The target is a proteasome subunit beta from Chlorophyta, the green algae; the sequence shown may be one domain of it.

Target: MDFFVGIKGKDFVLVCSDTSASQSIISIKQDEDKIVPIDDHKVFCIAGEAGDRVNFSEYIIANVRLYALRNGTELNTKSIANYTRGELATALRSSPYHCNLLLAGYDKETGPSLYWLDYLATLSKVNTGGTGYGSYFTLSLFDKMWHPDLTLDEAVAMIDAGIAEVKKRLVVAPPHYILKVVDKDGVRVVKTV

Starting binder: MKSEIDAIEDLIKFLASAGYNSEDIEELEQALEDARQGGEDHEEIAEEAIDMLARFIERRFRQ

The predicted pose of the binder on its target:
């Protein structure tokens, strides 16, 4: 199971995932990077049924990249969010994709944004959000700590506190995490726990 | 800035890493290599590759 949280700051979005991957009872990897790049300034975090996560993410990312090739310009974060919601909604009419998502991006003209989507095609632009295993325990903490002028150091401290809460609440919590920032300079790792 | 050919190759690599392997992927790779080796009209080859990718993605995902 995967853990994802995101925090939108003044000029950035900070995302965090656990790094655990396993096959059955056997751990395959302890340092798996689960944050999926869409382009140089946008990432997905996707939780849910394994087949649906893979099929849906591949479909969306392939079409977003194809759009950029055909039109000579990349879709902005809001457009990707709306496209993704539309595809989730279409799937509800036939065979739903049972996955929930965070979309984090930075656009030159509109700055950082964070979106939460569920498999029922709910789309919400949020300042903090989470999906996947254990993320629920972080939501009220993030709501209390968040403010519009949040710095990266403050957002990292918020995520550290969120990880501590997850480890406190879950009998078996993921042991390791990766934090990435999305800002005007792109996507990069800022911390591993 | 990434060239159009480089961006097309990145999408091909993304699809290949997703576990898709077919004659269509191999044909696209060959066409792009031909364009790099001395294709004087690589814009036309890039357009053809984009159209092939579009048809391939449509067949793969049927959405």

Nothing here was measured at the bench: the structures, and every effect on binding described below, are computed by a model.

Take the starting binder as the current lead, the design each mutant is compared with. F61 lies near the end of its third helix. What does the substitution F61L do, trading an aromatic ring for a smaller, still greasy side chain?

Prediction: F61L is predicted to impair binding. In the lead, F61 packs against the target's E58 and Y59. With L61 the model does not settle on a trustworthy placement of the binder, so no new contacts can be read. One plausible reason is that leucine has no aromatic ring to lay against Y59. The lead is unchanged.

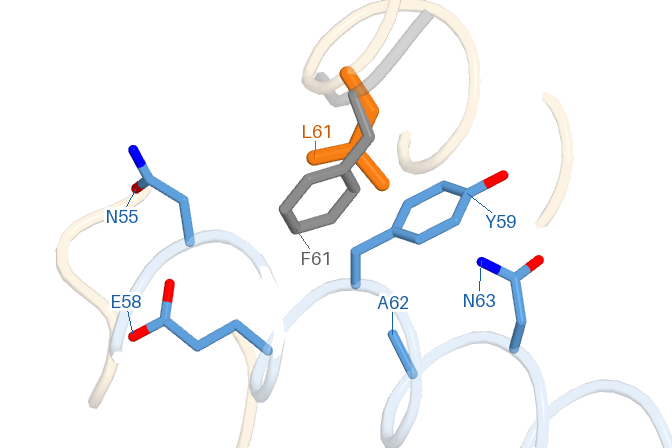
Close-up of F61L, with the old side chain gray, the new one orange and the target's N55, E58, Y59, A62 and N63 blue. In every panel, a dashed line is a polar contact in that particular model; the text goes by what most predictions agree on, which may be fewer bonds.

Now turn to helix 1 of the binder, where F14 sits, and to Q63, the last residue of the chain. Does a mutant with both F14W and Q63Y hold the target better?

Prediction: the double mutant is predicted to bind more weakly. F14 normally rests on the target's E58, I61, A62 and R65, while Q63 has no lasting contact. The modelled pose of the mutant is too uncertain to show what W14 or Y63 touches. Tryptophan is larger than phenylalanine and may not fit the same space, but the two substitutions came together, so neither can be blamed alone. The lead stays.

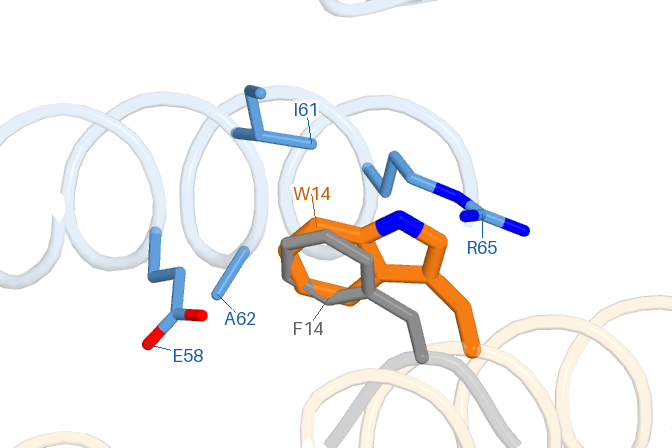
Close-up of F14W, with the target's E58, I61, A62 and R65.

What if F14 becomes a flexible, unbranched side chain instead? This mutant carries F14M together with I8L, a change of shape one end of helix 1 further along.

Prediction: a predicted loss. I8 packs on the target's L69, and F14 covers E58, I61, A62 and R65; once both are replaced, no dependable interface is modelled. Methionine lacks the aromatic ring, which may matter here, yet the pair does not reveal which substitution does the harm. The lead is kept.

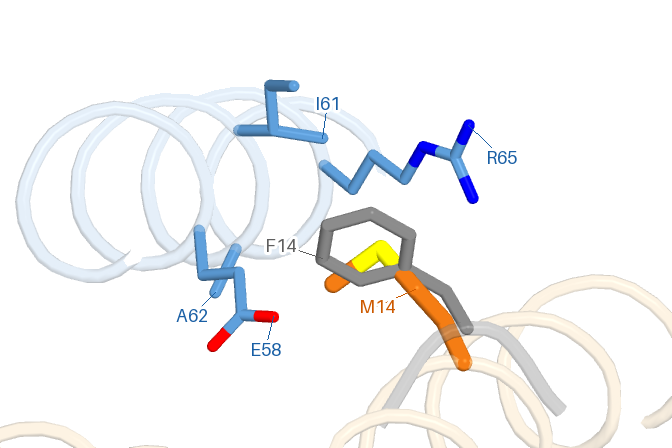
Close-up of F14M, with the target's E58, I61, A62 and R65.

Position 8 can also be tested alone. How does the current lead respond to I8A, which cuts the side chain down to a single methyl group?

Prediction: this substitution is predicted to impair binding. I8 offers the target's L69 a greasy partner. For A8 the computed pose is not firm enough to list contacts. Alanine has much less greasy surface to set against a leucine, which probably accounts for the loss. The lead does not change.

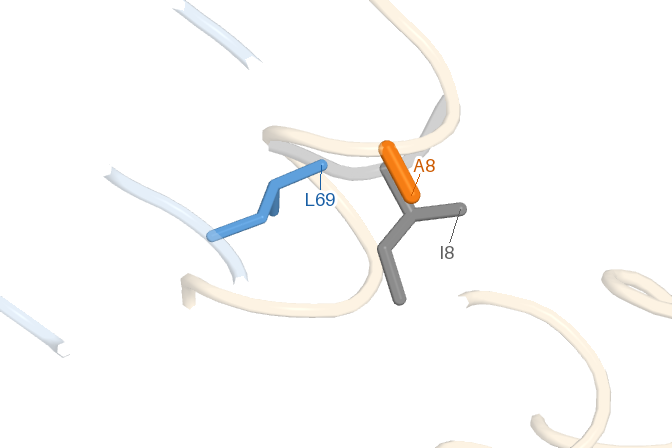
Close-up of I8A, with the target's L69.

Across on helix 3 sits I50. Would a larger, aromatic side chain, I50F, serve better there?

Prediction: no; the mutant is predicted to bind more weakly. I50 packs on the target's L69 and R70, and the model cannot place F50 with any certainty. Since phenylalanine is just as greasy, its greater bulk is the likelier problem. The lead remains the starting binder.

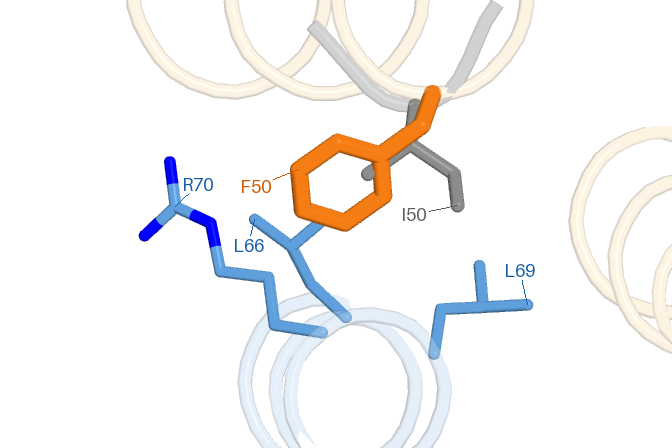
Close-up of I50F, with the target's L66, L69 and R70.

Next, two leucines at once: I8L on helix 1 and F61L on helix 3. Can one make up for the other?

Prediction: another predicted loss. The lead's I8 meets L69 of the target and its F61 meets E58 and Y59, but the mutant gives no reliable pose to compare. F61L was already predicted to be harmful alone, perhaps because its ring is missed, so this pair says little about I8L. The lead is retained.

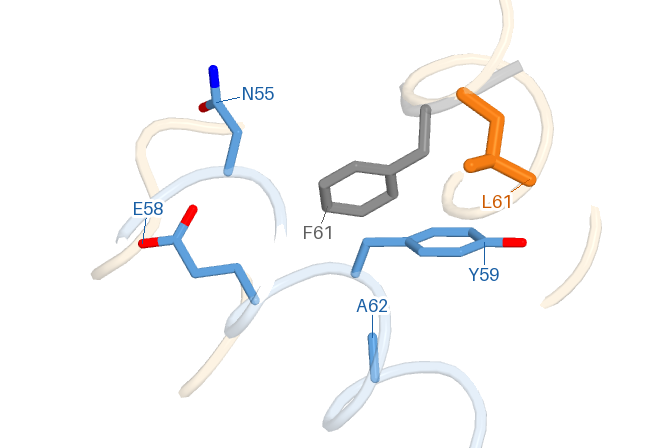
Close-up of F61L, with the target's N55, E58, Y59 and A62.

Return to F14, this time with a positive charge. What comes of F14K combined with Q63Y?

Prediction: a large predicted loss. F14's contacts with E58, I61, A62 and R65 of the target cannot be traced in the mutant, whose pose is unsettled. Q63Y was also present in the F14W mutant, which lost less, so the comparison points to lysine as a worse choice than tryptophan at position 14. A charged side chain is probably poorly matched to greasy neighbours such as I61 and A62. The lead holds.

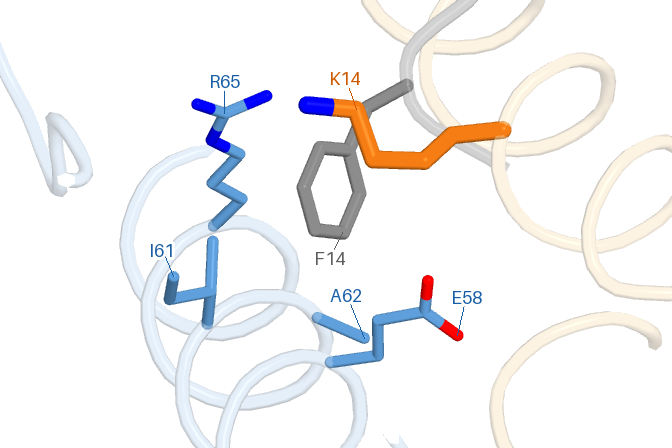
Close-up of F14K, with the target's E58, I61, A62 and R65.

Now consider two charge reversals: E4R near the start of helix 1 and R55D on helix 3. Do they matter?

Prediction: this mutant is predicted to bind more tightly. E4 makes only slight contact with the target's L69, whereas the side chain of R4 hydrogen-bonds to the backbone of L69. Residue 55 has no steady target contact before or after. The new hydrogen bond may contribute to the gain, but with both substitutions present the credit cannot be assigned. Both are carried forward in the new current lead.

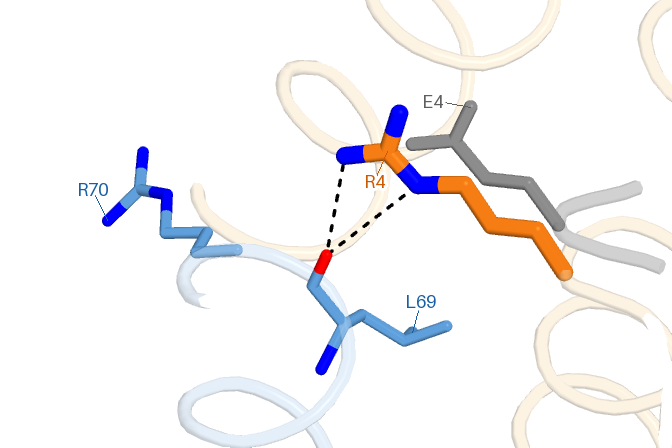
Close-up of E4R, with the target's L69 and R70.

In this lead, what follows from R60S, which swaps a long charged side chain on helix 3 for a short polar one?

Prediction: binding is predicted to stay about the same. R60 forms a salt bridge with the target's E58, and S60 has no steady contact. Meanwhile the binder's Y20 gains a hydrogen bond to that same E58, which may offset the lost charge pairing. R60 is kept, since the substitution brings no predicted gain.

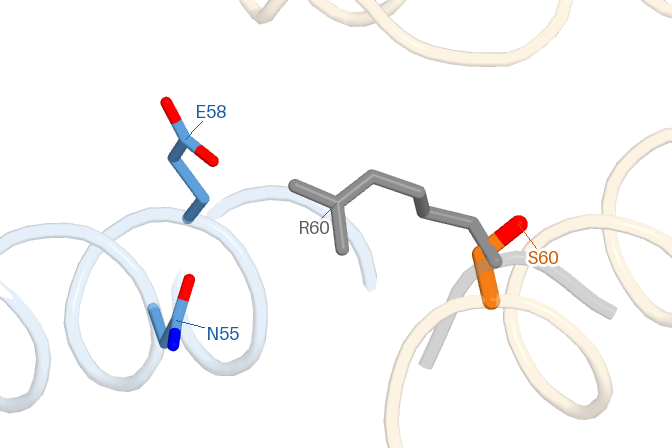
Close-up of R60S, with the target's N55 and E58.

Leucine did poorly at position 61. How about the opposite character, F61K, with a long side chain ending in a positive charge?

Prediction: a predicted gain. F61 packs on the target's E58 and Y59; K61 keeps only the packing on Y59. Elsewhere, the binder's I57 now packs on Y59, the binder's own E58 hydrogen-bonds to Y59, and R62 forms a salt bridge with the target's D52. Lysine's charge may suit this spot better than a wholly greasy side chain does. F61K joins E4R and R55D in the current lead.

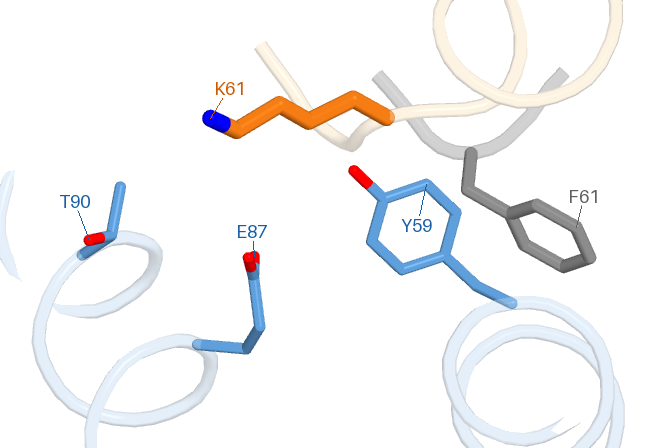
Close-up of F61K, with the old binder laid onto the new pose and the target's Y59, E87 and T90.

R62 is now well connected, so what happens when it is replaced? This mutant combines R62N with I8L.

Prediction: the pair is predicted to improve binding. That is surprising from the contacts of R62, which include a salt bridge with the target's D52, packing on S95, P96 and Y97, and a side-chain hydrogen bond to the backbone of P96. N62 has no steady contact at all. L8 packs on L69 as I8 did, and K61 gains a salt bridge with the target's E87. That pairing of opposite charges may help, but the contacts do not fully explain the gain or divide it between the substitutions. Both enter the current lead.

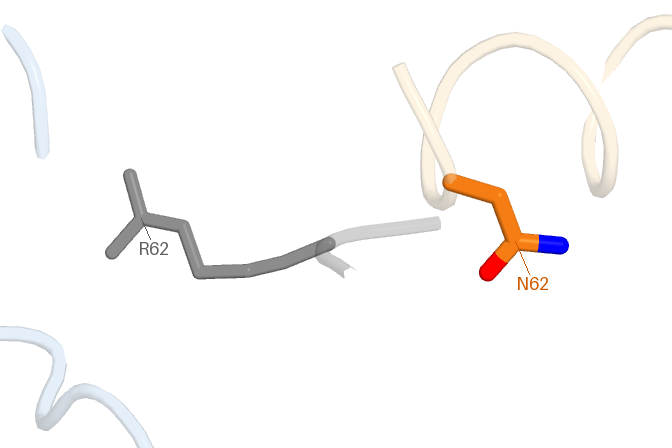
Close-up of R62N, with the old binder laid onto the new pose and no target residue near enough to be drawn.

L11 lies in the middle of helix 1's greasy face. Does a mutant with L11F, plus A49I on helix 3, gain from its added bulk?

Prediction: a large predicted loss. L11 packs on the target's R65 and L66, while F11 reaches A62, R65, L66 and L69. Yet F14 loses its packing on the target's E58, and A54 loses its packing on L66. Residue 49 touches nothing steadily in either version. The extra size may disturb neighbouring contacts, though the pair leaves open which substitution is responsible. The lead is unaltered.

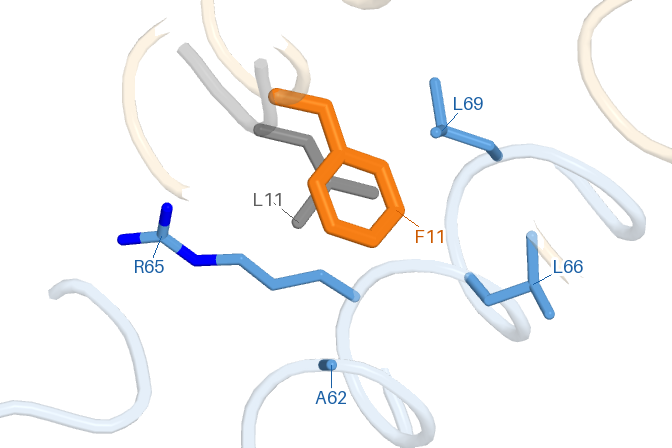
Close-up of L11F, with the target's A62, R65, L66 and L69.

A18 is a small residue further along helix 1. Is there room for A18I?

Prediction: A18I is predicted to impair binding. Both A18 and I18 pack on the target's E58, but in the mutant F14 no longer does. The bulkier side chain may be crowding that shared spot. Alanine stays in the lead.

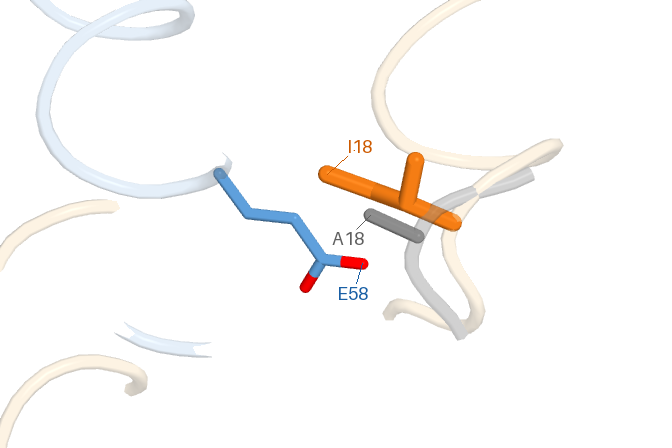
Close-up of A18I, with the target's E58.

Suppose position 18 takes leucine while helix 3 receives a charge: A18L with A54K?

Prediction: the mutant is predicted to bind far more weakly. A18 packs on the target's E58 and A54 on its L66, but the mutant has no pose secure enough to show their replacements' contacts. Lysine brings charge and length to a place beside a greasy leucine, a likely mismatch, although A18L may share the blame. The lead is not replaced.

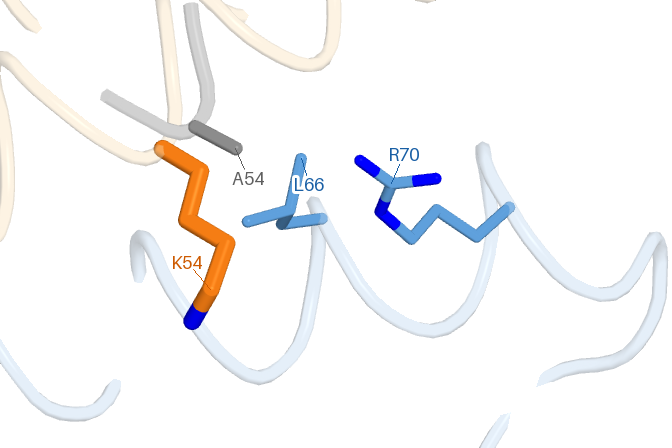
Close-up of A54K, with the target's L66 and R70.

What if A18I is joined by K61L, taking the charge away from position 61?

Prediction: a large predicted loss, heavier than for A18I alone. I18 still packs on the target's E58 and L61 on Y59, but the salt bridge from K61 to E87 is gone. F14 loses E58 of the target, the binder's E58 loses its hydrogen bond to Y59, and I57 trades packing on Y59 for packing on L66. Losing the lysine's charge probably adds to the harm. The current lead stands.

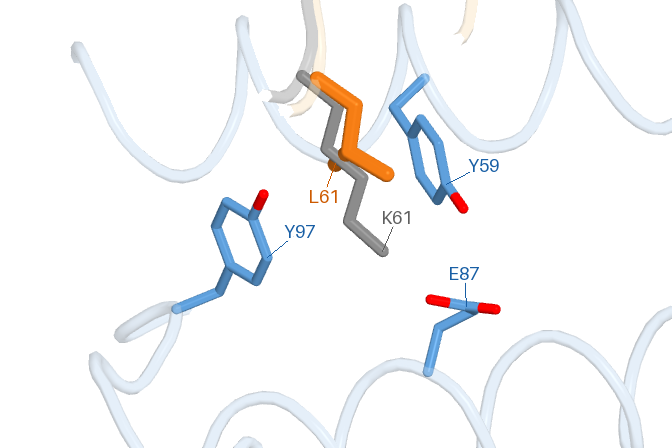
Close-up of K61L, with the target's Y59, E87 and Y97.

The best design overall is therefore the lead carrying E4R, I8L, R55D, F61K and R62N, with a large predicted gain over the starting binder.

Final binder: MKSRIDALEDLIKFLASAGYNSEDIEELEQALEDARQGGEDHEEIAEEAIDMLADFIERRKNQ

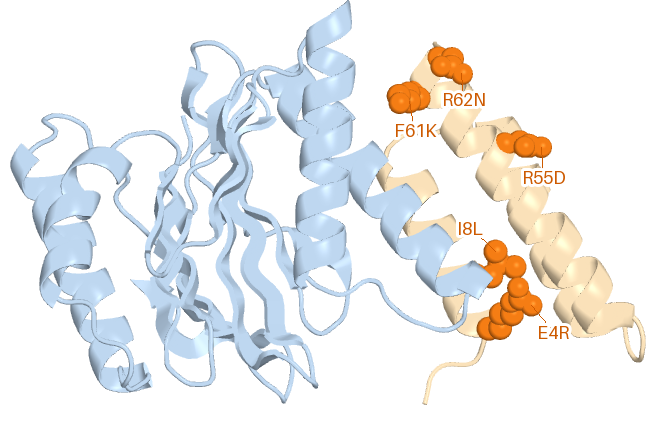
The whole final complex, with the target pale blue, the binder pale orange and the side chains that differ from the start shown as orange spheres.

For this target, the predictions favor two binder helices that set a greasy face against the target's helices, with charged and polar residues around it. On helix 1, position 8 needs a greasy side chain of some size for L69: alanine is predicted to be worse, while leucine is accepted in the best design, though it was never tested alone. L11 covers R65 and L66, and F14 covers E58, I61 and A62. Every replacement tried at either position was predicted to do worse, always alongside another substitution, so keeping leucine and phenylalanine is the favored choice rather than a proven need. Position 18 favors small alanine beside the target's E58.

On helix 3, I50 serves L69 and R70, and phenylalanine there is predicted to be worse. A54 meets L66; lysine did badly there, but only together with A18L. I57 packs on Y59 and A62, and D51 pairs with the positive R70; neither was varied, so their importance is inferred from contacts alone. At position 61 the predictions favor lysine, which can pack on Y59 and pair with E87, over phenylalanine or leucine. The salt bridge from R60 to the target's E58 appears dispensable, since serine is predicted to do about as well.

What to avoid, then, is extra bulk at positions 18 and 50, a shortened side chain at 8, and, with less certainty, charge at 14 or 54. Nor should contacts simply be counted: a mutant that gave up all of R62's was predicted to improve, and one whose F11 touched more of the target was predicted to bind far more weakly.